# Reading a minibinder interface, substitution by substitution

The target is a DUF4806 domain-containing protein from Lasiini, possibly a single domain of it.

Target sequence: MIIINLCRLNRFLLPHEKIIIRPADLPALPLTTEEELEKFEKYLSKDDNAGATICYMSQIIGPKDNIKEATYKILRKLISNTLAADFTLKGGKNLSKKCFEKLMLYEVVQGAILEKRSETEVPEIDAATSLWLKQALWRRQDDGSLGKRIKK

Starting design: SAKKLRKLLKKMKKLRKKYRKYEKNEDEEIEDEIKELAEEINKLVNELLTPEEAKEFYAIMDDALDFDEAFEKVEALLQ

Structure prediction before any mutation:
């Protein structure tokens, strides 16, 4: 919510800008490792970077995308299926899965959708994200096959 | 052959059933079963499909909005 307001303020201050520029120092996407994710989280901790990233990501949402389609497009751009398999939205108590909703990355997902679709209910984004993360196990992994076996 | 392709679709139906359980209860045992079944499916895809068909199979699995959409498209691919 707060990050979407930064994106709108940027557009207000620069009303003649028609092209949304890739933010300076934006890491390579999608993120494939926890180390890359940690670095991106630090990058996003600065409000200007977060706002610019939200504006940049919102461009991929098509005008006819439903919320599930829009959410999936943004998630695919941000993280690999292999990395996604380490997460659930709330974090797992029975599976040593990490909590996705606490990430600054997730604020970017929500902000990009709300920038294009301001009427969107956050629980719809949450539901789509939770499902997408759970589905990582049957999507194509970095080695080109289905499923990731978690080491150790 | 047609019976090997039916074996693949049967494994896909089994994966769907396991995945529906996983959605209700994110249990480590169910996750391990899903991973093992995915490996079996990978083997069948590589054994039975041409490289072009296999590429399309994995694209379907990656792009679908849910398993039911993925299954329908895979079924159509194999017809």
């Amino acid at each position: 919510m707060i990050i979407i307001n930064l994106c709108r303020l940027n557009r207000f201050l620069l009303p003649h800008e028609k092209i949304i520029i890739r933010p300076a120092d934006l890491p390579a996407l999608p993120l494939t490792t926890e180390e890359e994710l940690e670095k991106f989280e630090k990058y996003l901790s600065k409000d200007d970077n977060a706002g610019a990233t939200i504006c940049y990501m919102s461009q991929i949402i098509g005008p006819k995308d439903n919320i599930k389609e829009a959410t999936y497009k943004i998630l695919r751009k941000l993280i690999s299926n292999t990395l996604a398999a380490d997460f659930t939205l709330k974090g797992g108590k029975n599976l040593s899965k990490k909590c996705f909703e606490k990430l600054m990355l997730y604020e970017v997902v929500q902000g990009a959708i709300l920038e294009k679709r301001s009427e969107t209910e956050v629980p719809e984004i949450d539901a789509a994200t939770s499902l997408w993360l759970k589905q990582a196990l049957w999507r194509r992994q970095d080695d080109g096959s289905l499923g990731k076996r978690i080491k150790k | 052959s047609a019976k090997k392709l039916r074996k693949l679709l049967k494994k896909m139906k089994k994966l769907r059933k396991k995945y529906r359980k996983y959605e209700k209860n994110e249990d480590e045992e169910i996750e391990d079963e899903i991973k093992e079944l995915a490996e079996e499916i990978n083997k069948l895809v590589n054994e039975l499909l041409t490289p072009e068909e296999a590429k399309e199979f994995y694209a379907i699995m990656d792009d679908a909005l849910d398993f039911d959409e993925a299954f329908e498209k895979v079924e159509a691919l194999l017809q």

This 79-residue minibinder has four helices. Helix 1 and the following loop lie against target K134, Q135, L137 and W138. Helix 2 reaches target K97 and the loop from S145 to R149. Helix 3 meets target R76, W138, R140 and L146, the next loop rests on target K68, E69 and Y72, and helix 4 touches target W138.

All structures and binding effects here are computed, not measured. Each design changes binder residues in the parent, the best design so far. Substitutions come in pairs, so neither can take sole credit or blame.

## 1. K35->R and M61->L

K35, in helix 2, packs against target K148 and R149. M61, in helix 3, touches target W138 and L146. Does the variant retain less affinity than the starting design?

Prediction: No, it holds much more, and becomes the parent. R35 hydrogen-bonds to the backbone of target G147, L61 keeps the L146 contact, and binder D32 gains a salt bridge to target R149. Arginine's extra hydrogen-bonding capacity may outweigh its closeness to the target's positive K97 and R149.

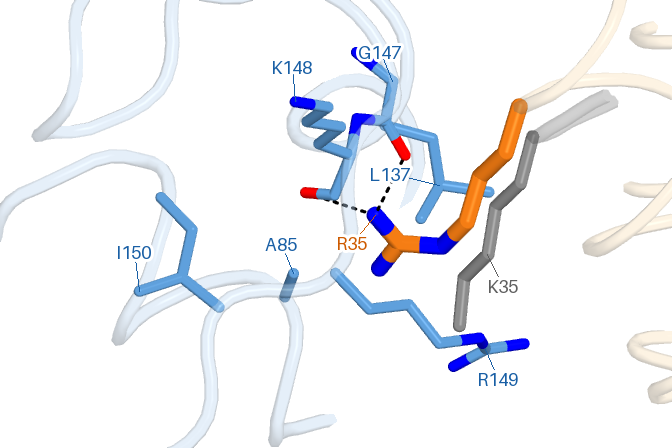
K35->R near target G147, K148 and R149, with the old side chain gray, the new one orange and target residues blue. Dashes in these pictures mark polar contacts in a single prediction; some don't hold up in repeat predictions, and the text doesn't count them.

## 2. I34->Y and D62->S

I34, in helix 2, rests on target L137. D62, in helix 3, hydrogen-bonds to target N81 and, through its backbone, to R76. Should these substitutions go into an affinity-maturation round?

Prediction: No, they seem to undermine binding badly, and the parent stays. Y34 reaches target L137 and W138, but S62 only grazes R76, R139 and R140. A short, neutral serine probably suits this arginine-rich patch less than an acid does.

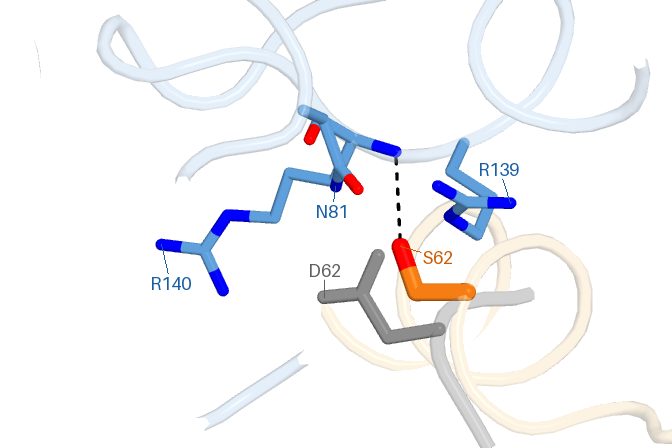
D62->S beside target N81, R139 and R140.

## 3. R35->Q and F57->M

R35 bonds to the backbone of target G147, while F57, in helix 3, only brushes target L146. Do these changes make the association less stable?

Prediction: Yes, much less stable, so both are dropped. Q35 bonds to the backbone of target R149 instead, M57 finds no lasting partner, and binder D32 loses its salt bridge. Removing a positive charge near other positive charges sounds helpful, but arginine's hold on this loop may matter more.

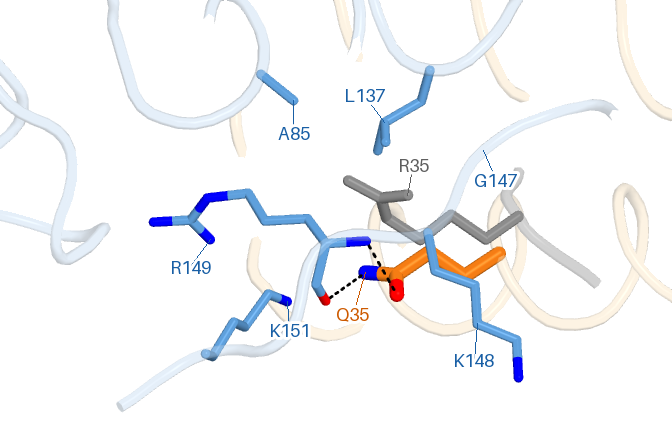
R35->Q beside target G147, K148 and R149.

## 4. Y19->F and F67->M

Y19, in helix 1, lies against target K134, Q135 and W138 and hydrogen-bonds to the backbone of the first two. F67, in helix 4, touches target W138. Is this a worse binder than the parent?

Prediction: No, it binds better and becomes the parent. F19 gives up the hydrogen bonds but adds target L131 to its packing. M67 stays on W138, which binder L15 now also touches. Without its hydroxyl, the ring may settle more snugly against the target helix.

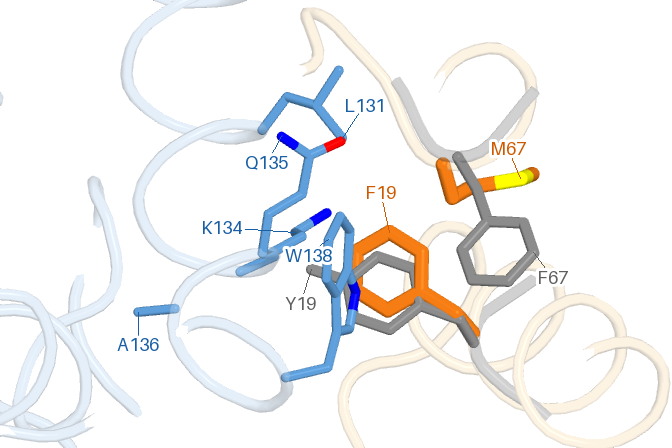
Y19->F and F67->M with target L131, K134, Q135 and W138.

## 5. L65->Q and D66->N

Both sit in the loop before helix 4. L65 packs against target K68, E69 and Y72, and D66 forms a salt bridge with K68. What does the pair do to affinity?

Prediction: It lowers it sharply, and the parent stays. No reliable binding arrangement emerges, so there are no new contacts to read. Losing a hydrophobic side chain and a charge pair together may loosen this loop's grip.

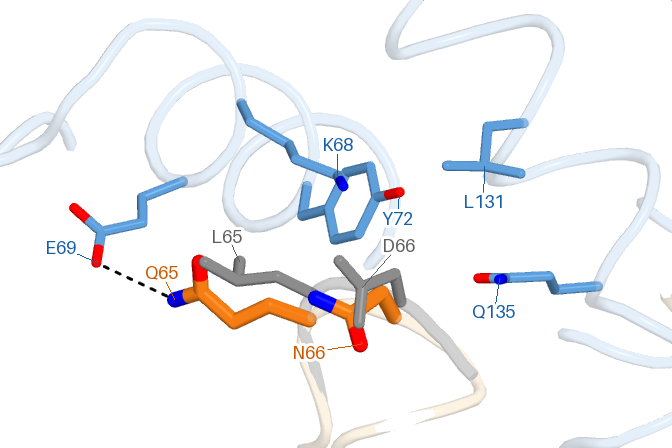
L65->Q and D66->N near target K68, E69 and Y72.

## 6. F19->Y and A64->V

F19 lies against target L131, K134, Q135 and W138. A64, in the loop after helix 3, skims target Y72 and Q135. Do these substitutions compromise binding?

Prediction: Yes, severely, so neither is kept. Y19 leaves target L131 and K134 and bonds to the backbone of L137 and W138, while V64 makes no lasting contact. The hydroxyl may draw the ring out of place, though earlier parents tolerate tyrosine here and valine could share the blame.

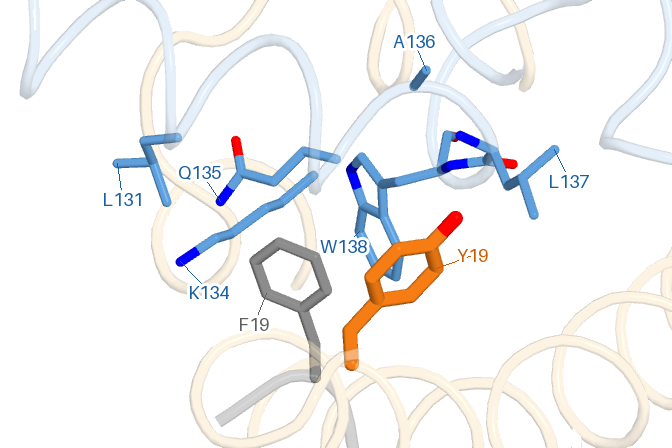
F19->Y among target L131, K134, Q135, L137 and W138.

## 7. E26->M and D62->P

E26, in the loop after helix 1, forms a salt bridge with target K134. D62 hydrogen-bonds with target R76 and the backbone of R140. Does this variant retain less affinity than the parent?

Prediction: Yes, far less, and it is set aside. Its placement on the target is uncertain. Two acids facing positive residues are gone, and proline, which cannot donate a backbone hydrogen bond, may also distort helix 3.

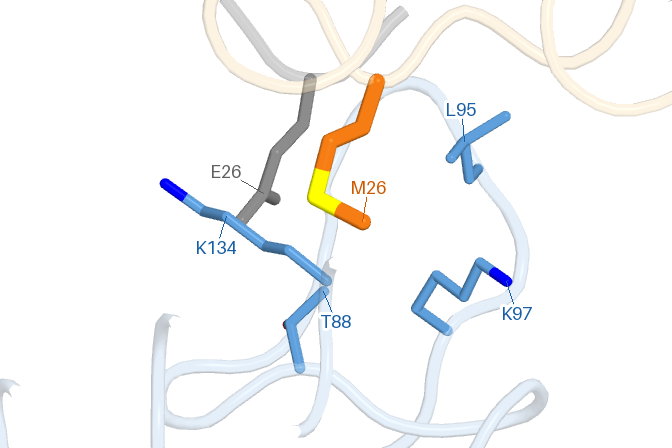
E26->M near target T88, K97 and K134.

## 8. E26->H and E31->Y

E26 pairs with target K134. E31, in helix 2, forms salt bridges with target K97 and R149 and touches L137. Should these changes advance to affinity maturation?

Prediction: No, they appear to weaken binding greatly, and the parent stands. The binder finds no dependable position. Histidine and tyrosine can hydrogen-bond, but probably cannot replace negative charges on such a positive surface.

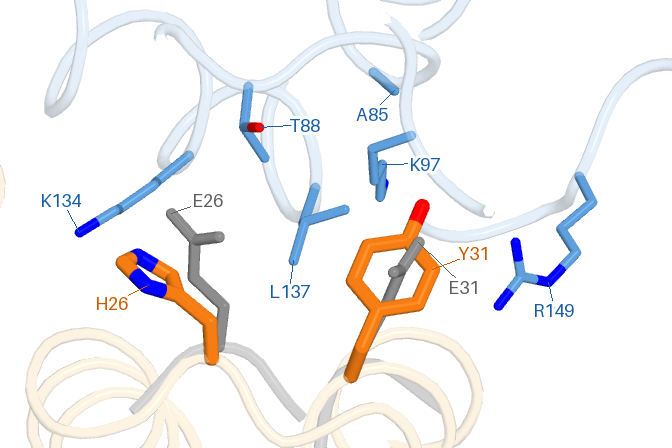
E26->H and E31->Y laid onto the parent's pose, near target K97, K134 and R149.

## 9. F19->M and L65->F

F19 covers target L131, K134, Q135 and W138, and L65 covers target K68, E69 and Y72. Is the association less stable with these replacements?

Prediction: Yes, it is less stable, so the parent stays. M19 touches only target L137 and W138, and F65 loses K68. Both replacements are hydrophobic, which suggests that shape matters too.

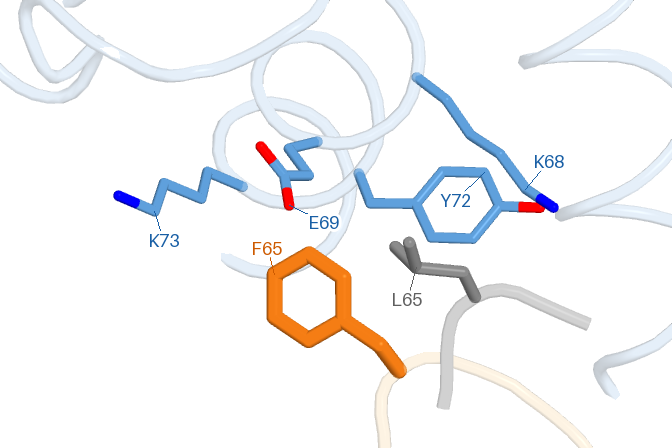
L65->F against target K68, E69 and Y72.

## 10. E26->A and D32->M

E26 makes its salt bridge with target K134, and D32, in helix 2, makes one with target R149. Does the variant bind worse than the parent?

Prediction: Yes, much worse, and it is discarded. A26 hardly reaches K134, M32 has no stable partner, and binder F19 slips off target L131 and K134. The two charge pairs may help hold the neighboring packing in place.

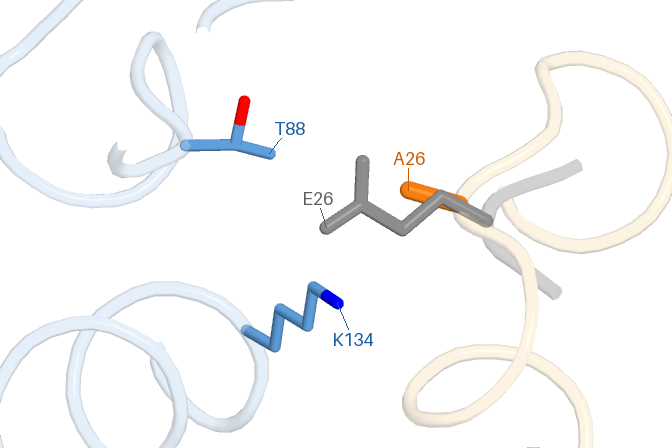
E26->A near target T88 and K134.

## 11. A38->S and L61->K

A38, in helix 2, touches target L146. In this parent, L61 packs against both target W138 and L146. What happens to affinity?

Prediction: It falls steeply, and the parent stays. The binder shifts on the target. S38 loses L146, and K61 also leaves it, touching R139 and bonding to the backbone of W138. Polar side chains probably make poor partners for that target leucine.

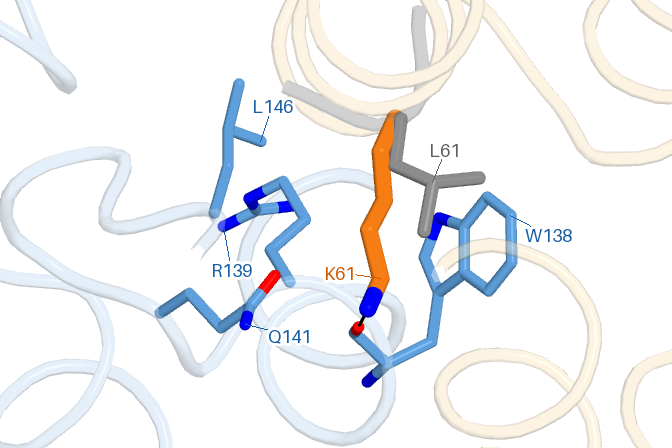
L61->K among target W138, R139 and L146.

## 12. N42->G and D62->E

N42, in helix 2, touches target L146. D62 bonds with target R76 and the backbone of R140. Is binding compromised?

Prediction: No, it is strengthened, and this design becomes the parent. E62 keeps the backbone bond to target R76, packs against it and hydrogen-bonds to N81. G42 scarcely touches L146, but binder E39 gains a backbone-to-backbone bond with that residue. Glutamate offers more reach with the same charge, and glycine may let the target loop approach.

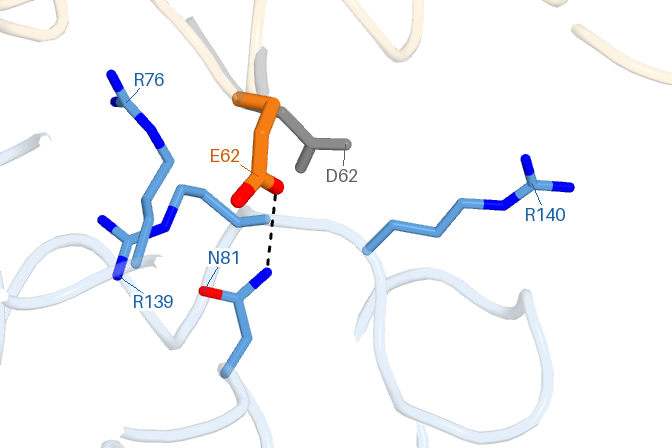
D62->E near target R76, N81 and R140.

## 13. Y58->K and L65->K

Y58, in helix 3, lies against target R140 and L146. L65 rests on target K68, E69 and Y72. Does the variant retain less affinity?

Prediction: Yes, far less, so the parent remains. No trustworthy complex forms in the calculation. Each lysine replaces a packing side chain with a positive charge near a positive target residue, which likely costs twice over.

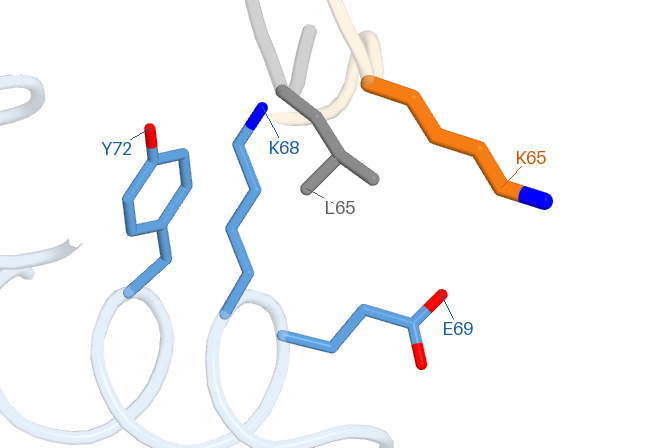
L65->K near target K68, E69 and Y72.

## 14. F19->Y and E31->K

F19 packs along the target helix from L131 to W138, and E31 pairs with target K97 and R149. Do these substitutions belong in a maturation round?

Prediction: No, they seem to damage binding heavily, and both are dropped. The binding geometry is unresolved. Reversing the charge at position 31 plausibly turns attraction into repulsion, and the tyrosine may add to the loss.

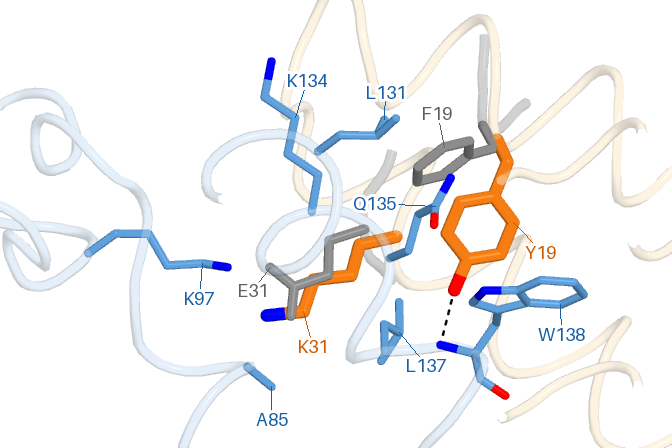
F19->Y and E31->K near target K97, K134, L137 and W138.

## 15. F19->A and E26->R

F19 and E26 both contact target K134, the first by packing and the second through a salt bridge. E26 now also touches target T88. Does the association become less stable?

Prediction: Yes, far less stable, and the parent stays. No convincing bound position appears. Alanine probably leaves a gap where the ring sits, while arginine would repel K134.

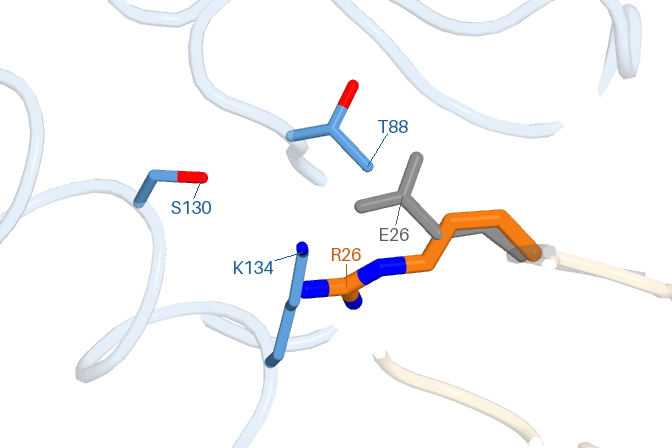
E26->R laid onto the parent's pose, near target T88, S130 and K134.

## 16. F19->K and E39->D

F19 spans target L131, K134, Q135 and W138. E39, in helix 2, touches target K148 and bonds backbone to backbone with L146. Is the result a worse binder?

Prediction: Yes, a much worse one, and it is not carried forward. K19 keeps only W138, and D39 has no lasting contact. Lysine seems a poor substitute for a flat ring, and the shorter acid may fall short of the target loop.

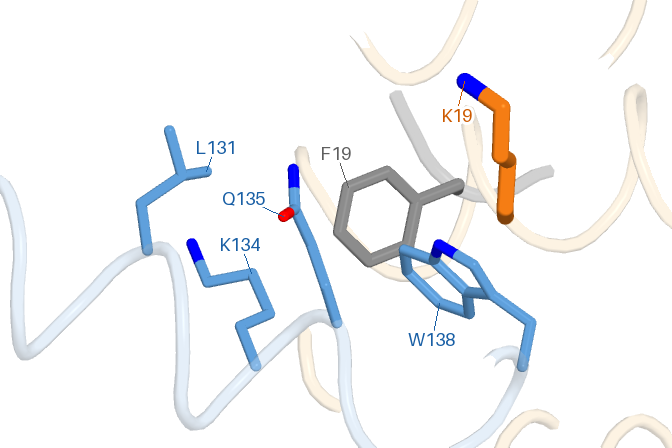
F19->K beside target L131, K134, Q135 and W138.

## 17. E26->K and R35->Y

E26 contacts target T88 and K134. R35 lies on target G147 and R149, bonding to the G147 backbone. How does affinity respond?

Prediction: It drops sharply, and the parent is kept. The binder cannot be placed with confidence. K26 would face a like charge, and tyrosine may be unable to copy arginine's hold on the loop.

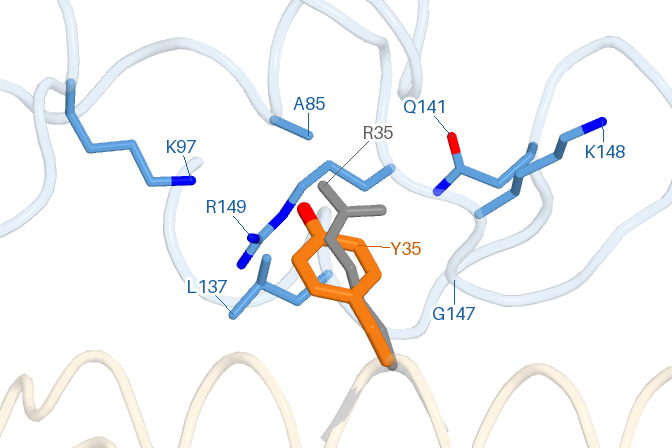
R35->Y near target G147, K148 and R149.

## 18. G42->N and L61->F

G42 makes only glancing contact with target L146, while L61 packs against target W138 and L146. Does this pair compromise binding?

Prediction: Yes, severely, so the parent stays. N42 bonds to the backbone of L146, and F61 adds contacts with target R139 and R140. Binder F19, however, loses target L131, K134 and Q135. The bulkier residues may gain locally while prying helix 1 out of place.

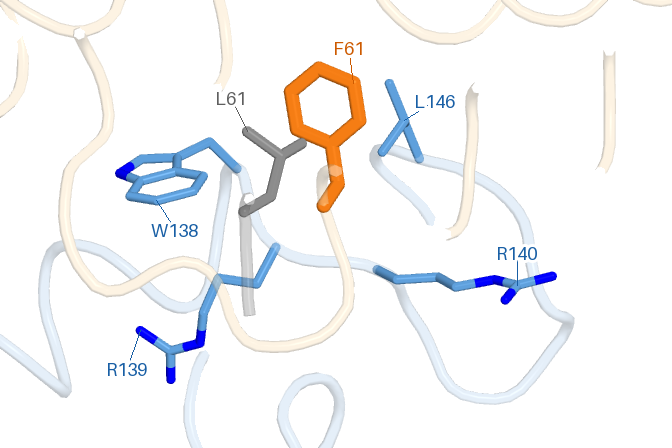
L61->F among target W138, R139, R140 and L146.

## The resulting design

Design 12 is the best overall, with a confidently modelled interface and predicted binding far stronger than at the start. It carries Y19->F, K35->R, N42->G, M61->L, D62->E and F67->M.

Final sequence: SAKKLRKLLKKMKKLRKKFRKYEKNEDEEIEDEIRELAEEIGKLVNELLTPEEAKEFYAILEDALDMDEAFEKVEALLQ

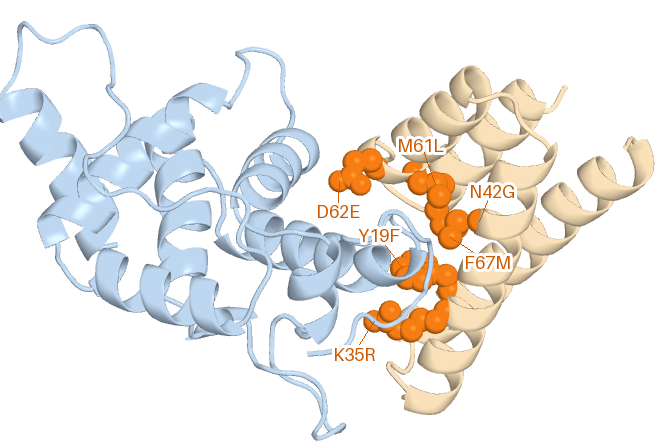
The whole final complex, with the target pale blue, the binder pale orange and side chains that differ from the start as orange spheres.

## What this target wants

Although no substitution is tested alone, the predictions favor a well-fitted hydrophobic center around target L137, W138 and L146. On the binder, that means phenylalanine at 19 and leucine at 61, supported by I34, A38, Y58 and M67, with a second patch where L65 meets target Y72.

Around this center, they favor acids facing the target's positive residues: binder E26 at K134, E31 at K97 and R149, D32 at R149, and E62 near R76 and N81. Binder R35 is the exception, gripping the target loop's backbone alongside E39, with G42 leaving room nearby.

The predictions argue against neutralizing or reversing those acids, putting lysine at the packing positions, or swapping either leucine for a bulkier ring. Extra contacts at one position are not enough when the rest of the interface slips.